The target is a tetratricopeptide repeat protein from Acetobacteraceae: MNYQLSPYHRHFLFPTWIRRIRARKIIRLANQARDARQWSLATENFHEALKQVPHRYDLWVQYGHALKESGLIIDAELSYRIALHGNPECADTYLQLGHVLKLQNRLAEAKAAYQEASRLDPNLSKNI

The starting binder is a nanobody, numbered sequentially along its chain: QVQLQESGGGLVQAGGSLRLSCAASGSTSSIRVTDWDRQAPGKQRELVATINRGGLFLYADSVKGRFTISRDNAKNTVYLQMNSLKPEDTAVYYCNARGSGPGFNTRSYWGQGTQVTVSS

Predicted starting complex, target first:
């Protein structure tokens, strides 16, 4: 039916060790594009990398950043939520979720995300 | 403008399966993300599953491993395959299409909902 990318649904063509090898170069390209502020290219490469290594929740955060910078704030929200699903104790990711919810004018939900960020890291609340 | 039509709900015994459909029409190219939410009697609406245009998805913990969200781009339709249904899955299920407006503005469109009832 449709192609699907998710930590919960895995239709992999290659073994894990091959997928890790393929992902290394793609991640390097994604990071280079990000550092050069080429956000559209960064999102494409992070997406391709995550097809190979969807358990890399740190990359879901980076993908979220690139999506947000590309103006795709709804997509960025989803990427941050996937990251939090795998790493639920990351205060910075809750902060970023709050920011993209605020950009969507979803202020009550943004407040809840900011509160969770502050609960996880009290020093973070000083910068909200 | 986007219009959503949910279908596929009904009455099913515990352990059974249903497939919900959310067919979108109108300005569907603006849709970035489609959610399935549910609301049981006396409870707050909760997110069940989300899928974006690129095929990224997320599930609520209560349904992971049992539900699968998917999309058919040619039909502008999002599906929720619900397997191993439990009485606690009983709810009205809503699809919600979210898209970009001008600038960072967003638009949200809701279907009217479809009832799913799971008997023990």
């Amino acid at each position: 039916m449709n192609y699907q990318l998710s930590p919960y649904h895995r239709h992999f063509l290659f073994p894990t060790w091959i997928r890790r090898i393929r992902a290394r170069k793609i991640i390097r390209l994604a990071n280079q594009a990000r550092d050069a502020r080429q956000w559209s290219l960064a999102t494409e490469n992070f997406h391709e990398a995550l097809k190979q290594v969807p358990h890399r929740y740190d990359l879901w955060v980076q993908y979220g950043h690139a999506l947000k910078e590309s103006g795709l704030i709804i997509d960025a929200e989803l990427s941050y939520r996937i990251a939090l699903h795998g790493n639920p104790e990351c205060a910075d990711t809750y902060l970023q979720l709050g920011h993209v919810l605020k950009l969507q004018n979803r202020l009550a939900e943004a407040k809840a995300a900011y509160q969770e960020a502050s609960r996880l890291d009290p020093n973070l609340s000083k910068n909200i | 403008q986007v219009q959503l039509q949910e279908s596929g709900g009904g009455l099913v015994q515990a352990g059974g399966s249903l497939r919900l459909s959310c067919a979108a029409s109108g300005s569907t190219s603006s849709i970035r993300v489609t959610d399935w939410d549910r609301q049981a009697p006396g409870k707050q609406r909760e997110l069940v599953a989300t899928i974006n245009r690129g095929g990224l998805f997320l599930y609520a913990d209560s349904v992971k491993g049992r539900f699968t969200i998917s999309r058919d781009n040619a039909k502008n339709t999002v599906y929720l395959q619900m397997n191993s249904l439990k009485p606690e899955d009983t709810a009205v299920y809503y699809c919600n299409a979210r898209g970009s407006g001008p600038g960072f503005n967003t638009r949200s469109y809701w279907g009217q909902g479809t009832q799913v009832t799971v008997s023990s």

All structures and binding effects described here are predicted by computation, not measured.

What does F57T+S100Q do, given that binder Phe57 in CDR2 rests on target Gln4, Leu5 and Ser6, while binder Ser100 in CDR3 has no steady partner?

The mutant is predicted to bind much more tightly and becomes the baseline. In a shifted pose, Thr57 grazes target Pro7 and Tyr8, while Gln100 hydrogen-bonds to the target backbone at Gly71 and Ile73 and touches Ile74. Glutamine's longer reach may help, as may removing the bulky ring.

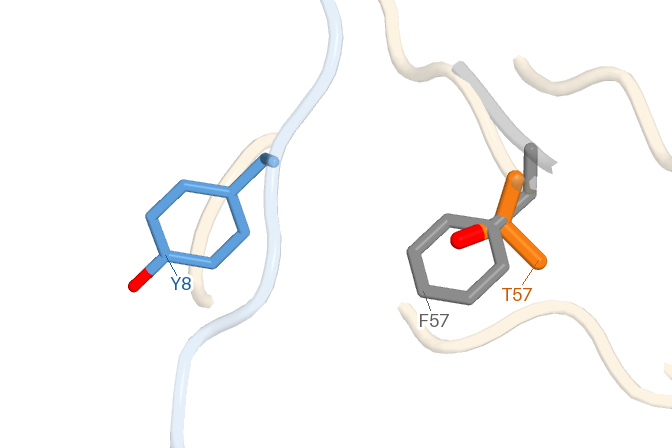
F57T near target Tyr8, with the old binder overlaid on the new pose (old side chain gray, new orange, target blue). Only one of the repeated predictions is pictured each time, with dashes for its possible hydrogen bonds; a bond that most other predictions lack is treated as absent in the text.

How does L56W+Y59I+Q100V+F104Y fare? Besides Gln100's bonds, it affects binder Leu56 on target His47 and Trp60, Tyr59 on target Ser6 and Tyr8, and Phe104 on target Gly71, Ile73 and Leu103.

Predicted binding is about the same, so the baseline stays. Trp56 hydrogen-bonds to target His47 and reaches Leu50 and Lys51, but Val100 loses glutamine's bonds, and Ile59 and Tyr104 touch less. Gains and losses may cancel.

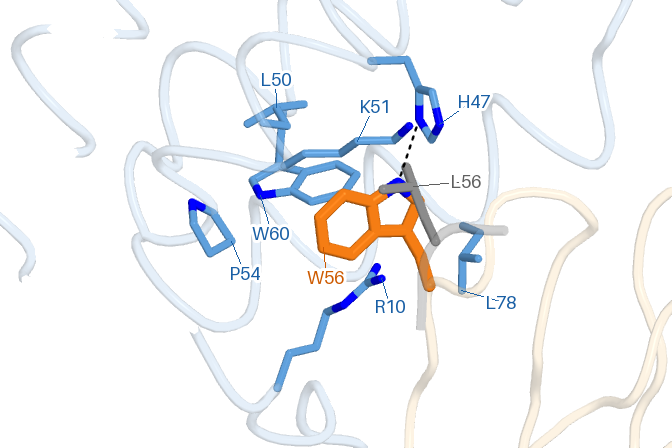
L56W among target His47, Leu50, Lys51 and Trp60.

Binder Asn52 only brushes target Tyr63, Asp75 and Leu78, and Leu56 lies against target His47 and Trp60. What follows from N52S+L56E?

This mutant is predicted to bind more tightly, and both edits are kept. Ser52 grazes target Leu78, while Glu56 stays on target Trp60 and hydrogen-bonds to His47 and Tyr63. A carboxylate plausibly suits these donors, though neither edit is tested alone.

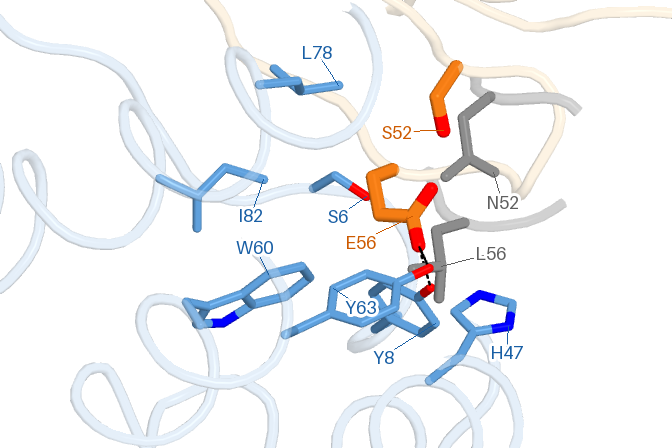
L56E and N52S near target His47, Trp60, Tyr63 and Leu78.

What about T50Y+T57S, where binder Thr50 touches target Leu78 and Thr57 hydrogen-bonds to target Ser6?

It is predicted to bind more weakly and is dropped. Tyr50 finds no partner beyond target Leu78, Ser57 loses the hydrogen bond, and binder Arg98 leaves target Ile74. The ring may crowd the interface, or serine may hold the loop less firmly.

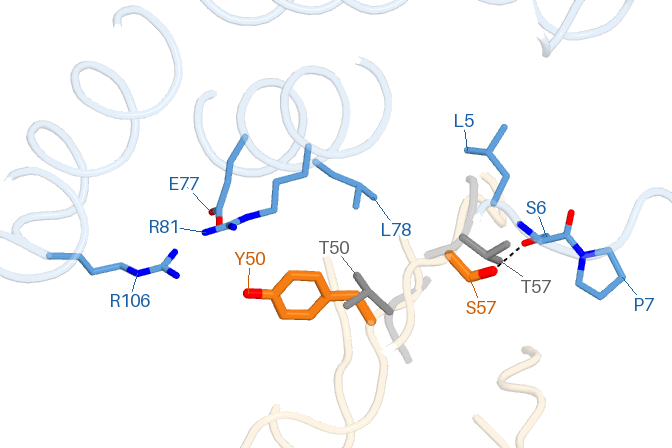
T57S and T50Y near target Ser6, Leu78 and Arg81.

How does E56I+T57Y+G99P+F104L compare? Binder Glu56 bonds to target His47 and Tyr63, Thr57 to target Ser6, Gly99 skims target Ile74, and Phe104 covers target Gly71, Ile73 and Leu103.

The baseline stands, as the mutant is predicted to bind much more weakly. The pose moves, Ile56 and Tyr57 lose those hydrogen bonds, Pro99 adds no contact, and Leu104 hardly reaches the target. Lost polar pairing and a proline-constrained CDR3 could both contribute.

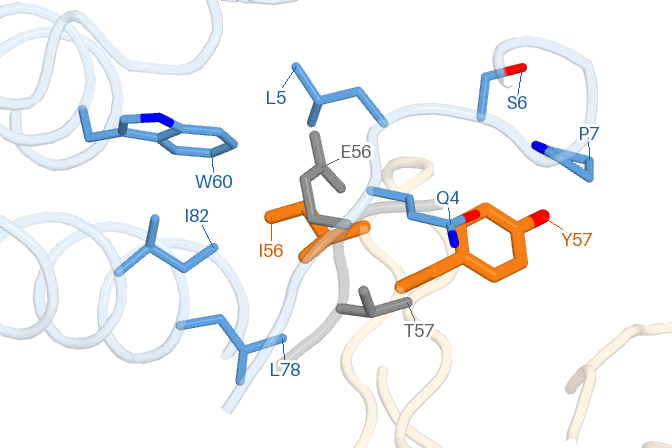
E56I and T57Y near target Ser6, Pro7, Trp60 and Leu78.

What happens with E56P+G99A+G101Y+F104L, which revisits three of those binder positions and adds Gly101, a residue without steady contacts?

Predicted binding hardly changes, and nothing is kept. Pro56 rests on target Trp60, Ala99 skims target Ile74, Tyr101 finds no partner, and Leu104 touches target Gly71 and Ile73. Glu56's hydrogen bonds thus seem replaceable, perhaps because proline compensates by stiffening CDR2.

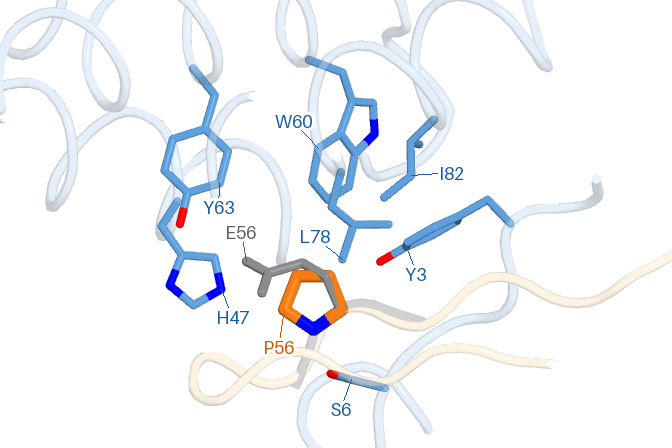
E56P beside target His47, Trp60 and Tyr63.

Binder Arg32 in CDR1 touches target Ile74 and forms a salt bridge with Asp75, while Glu56 bonds to target His47 and Tyr63. What does R32M+E56T do?

It is predicted to bind much more weakly and is discarded. No reliable pose emerges, so new contacts cannot be assigned. Since Glu56 appears replaceable, the lost salt bridge is the likelier cause.

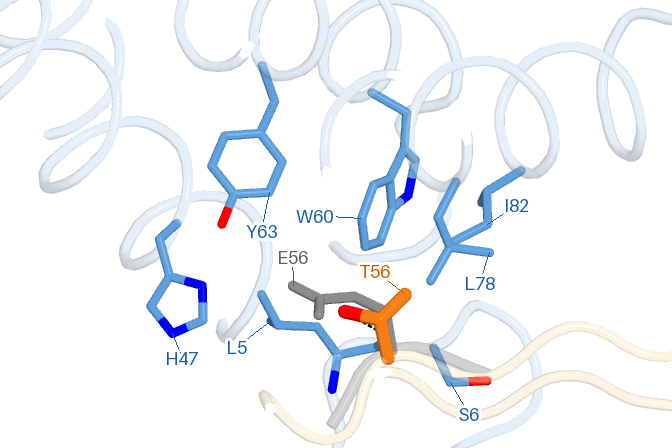
E56T with target His47, Trp60 and Tyr63.

And E56I+T57Y+G101L+F104L, which replaces the binder's hydrogen-bonding Glu56 and Thr57, its unengaged Gly101, and Phe104 on the patch around target Ile73?

This combination is predicted to bind more weakly, leaving the baseline in place. Ile56 meets target Trp60 and Leu78, and Tyr57 target Ser6, both without hydrogen bonds. Leu101 stays free, and Leu104 retains only target Gly71. The loss is milder than in the similar G99P mutant, suggesting that Pro99 carries its own cost.

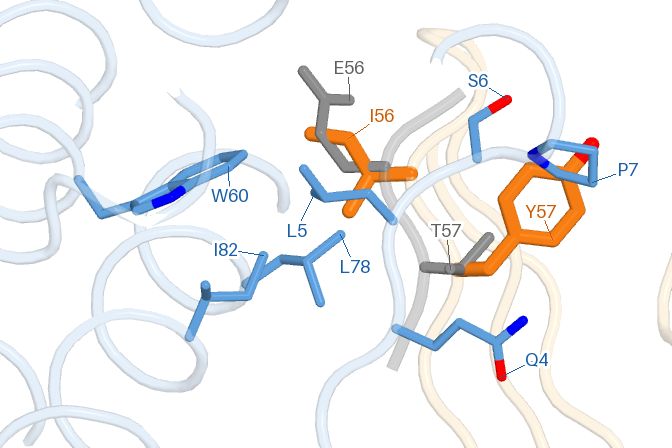
E56I and T57Y with target Ser6, Trp60 and Leu78.

What comes of G54L+E56P+Y59N+G99A? The backbones of binder Gly54 and Tyr59 bond to target His47 and Gln4 respectively, Glu56 bonds to target His47 and Tyr63, and Gly99 skims target Ile74.

Predicted to bind more tightly, this mutant becomes the baseline. Leu54 keeps its backbone bond and touches target Asp75, Pro56 meets target Leu5 and Trp60, and Asn59 engages target Tyr8. As the pose shifts, binder Ser52 bonds to target Asp75, and binder Gly55 and Thr57 pair backbone to backbone with target Leu5. E56P and G99A appeared in a neutral mutant, so G54L or Y59N may drive the refit.

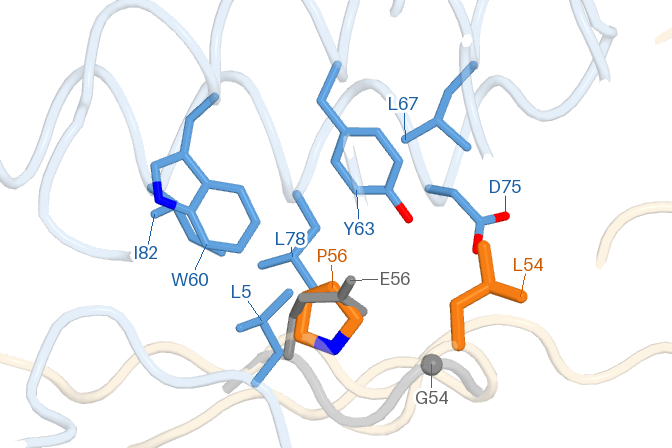
E56P and G54L near target Leu5, Trp60 and Asp75.

What is the effect of L58W+N59L+R98I+Q100Y? Binder Leu58 lies on target Arg81, Ile82 and His85, Asn59 on target Tyr8, Arg98 pairs with target Glu77, and Gln100 bonds to target Gly71 and Ile73.

The mutant is predicted to bind much more weakly and is set aside. In an altered pose, Trp58 moves to target Met1 and Asn2, Leu59 leaves target Tyr8, and Ile98 cannot form the salt bridge. Tyr100's new bonds to target Leu72 and Asp75 apparently fail to compensate.

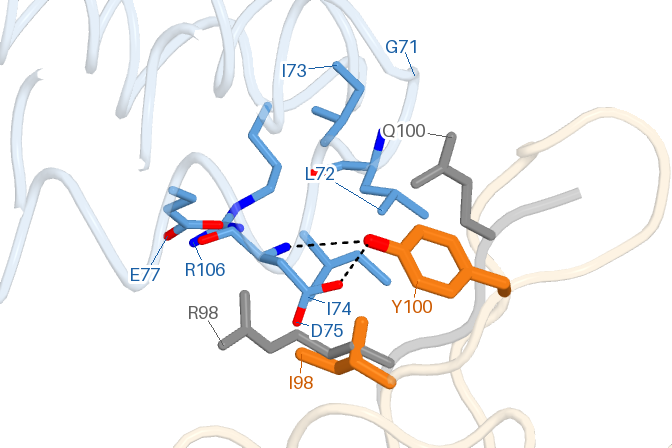
Q100Y and R98I near target Leu72, Ile74, Asp75 and Glu77.

With binder Asn59 on target Tyr8 and Phe104 on target Gly71, Ile73 and Leu103, how does N59V+F104T do?

Binding is predicted to stay level, and the baseline remains. Val59 still touches target Tyr8, without the hydrogen bond, and Thr104 keeps target Ile73 and Leu103. Neither position seems to demand a particular side chain.

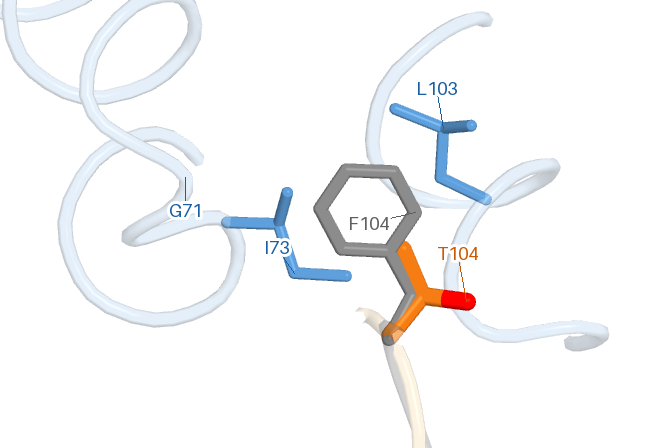
F104T beside target Gly71, Ile73 and Leu103.

What of T57Y+F104N, which changes that same phenylalanine along with binder Thr57, the partner of target Gln4 and Leu5?

Little changes in predicted binding, and neither edit is kept. Tyr57 merely brushes the target, the backbone pairing with target Leu5 disappears, and Asn104 touches only target Ile73. A new hydrogen bond from binder Asp61 to target His85 may offset this.

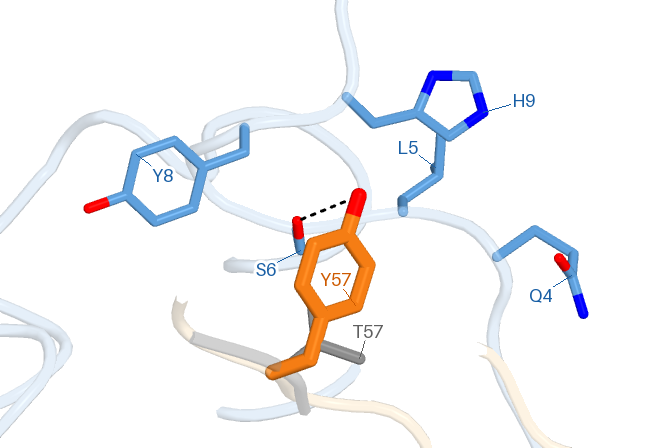
T57Y near target Gln4, Leu5, Ser6, Tyr8 and His9.

Binder Arg32 and Val33 both press on target Ile74, and the arginine pairs with target Asp75. Where does R32F+V33Y lead?

It is predicted to bind much more weakly, with no dependable pose, and is dropped. Both mutants lacking Arg32 behave this way, which points to the salt bridge, although the aromatic rings might also clash.

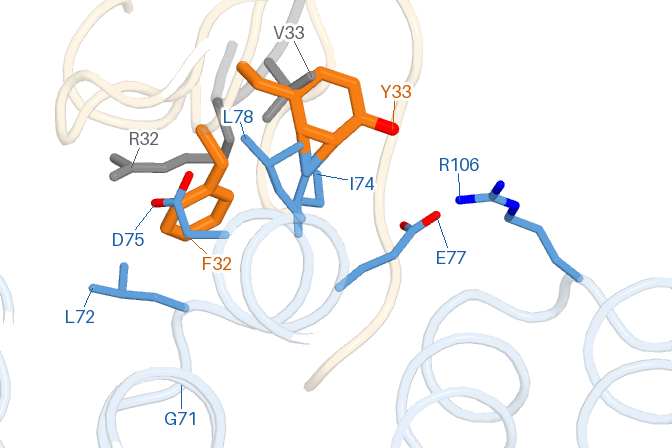
R32F and V33Y with target Ile74, Asp75 and Leu78.

How does T50F+T57Y fare, with binder Thr50 on target Leu78 and Thr57 on target Gln4 and Leu5?

The pair is predicted to bind more weakly and is not kept. Phe50 reaches target Ile82 and Tyr57 bonds to target His9, but the pose shifts, pulling binder Leu58 off target Arg81 and breaking backbone bonds to target Leu5 and Tyr8. T57Y is tolerated alongside F104N, so bulk at position 50 is the likelier problem.

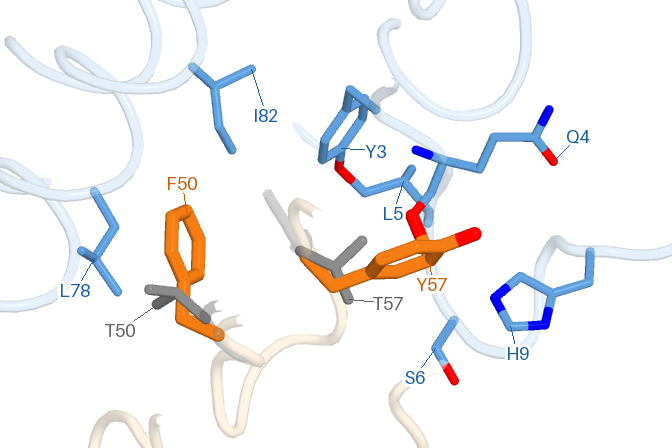
T57Y and T50F near target Leu5, His9, Leu78 and Ile82.

What does V33F+G55Q+P56Y+T57S bring? Binder Val33 touches target Ile74, Gly55 and Thr57 pair with target Leu5, and Pro56 rests on target Leu5 and Trp60.

The baseline holds, for this mutant is predicted to bind much more weakly. Phe33 keeps target Ile74 and Tyr56 spreads over target Trp60, Tyr63, Leu78 and Ile82, but the pose moves, the backbone pairing goes, and binder Ser52 and Leu54 leave target Asp75. Glycine and proline may support a loop shape that their replacements disturb.

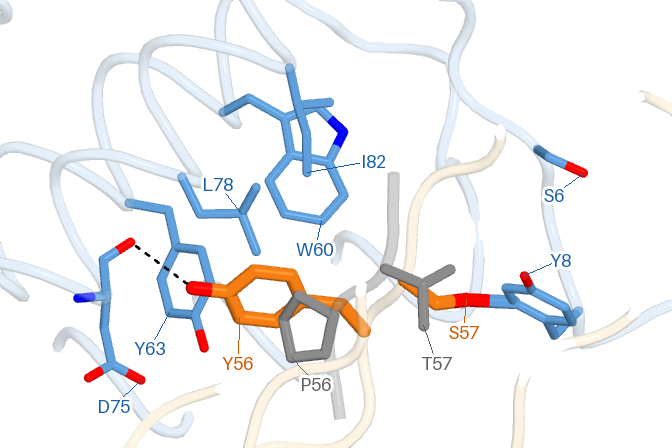
P56Y and T57S near target Ser6, Trp60, Tyr63 and Asp75.

The best design carries N52S+G54L+L56P+F57T+Y59N+G99A+S100Q and is predicted to bind much more tightly than the start: QVQLQESGGGLVQAGGSLRLSCAASGSTSSIRVTDWDRQAPGKQRELVATISRLGPTLNADSVKGRFTISRDNAKNTVYLQMNSLKPEDTAVYYCNARAQGPGFNTRSYWGQGTQVTVSS

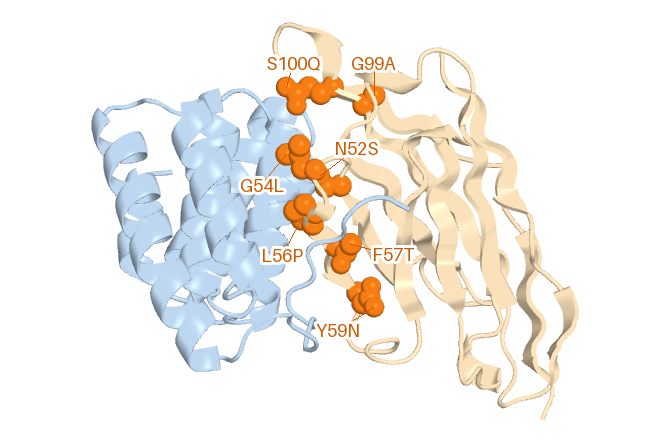
The final complex, with the target pale blue, the binder pale orange and changed side chains as orange spheres.

The predictions favor a binder that surrounds target Ile74 and meets the nearby Asp75 and Glu77 with positive charges, here binder Arg32 and Arg98. Binder Val33 and Gln100 share that patch, though glutamine's bonds to the target backbone may be replaceable. In CDR2 they favor small Thr50 and Ser52, Leu58 against the target helix at Arg81 to His85, and a Leu54, Gly55, Pro56, Thr57 turn that touches target Trp60 and pairs with target Leu5. Binder positions 59 and 104 appear tolerant.

Because edits always come in groups, these assignments are inferences. The predictions argue against removing the arginines, placing aromatic rings at binder positions 33 or 50, putting proline at 99, or reshaping the CDR2 turn for the sake of larger side chains.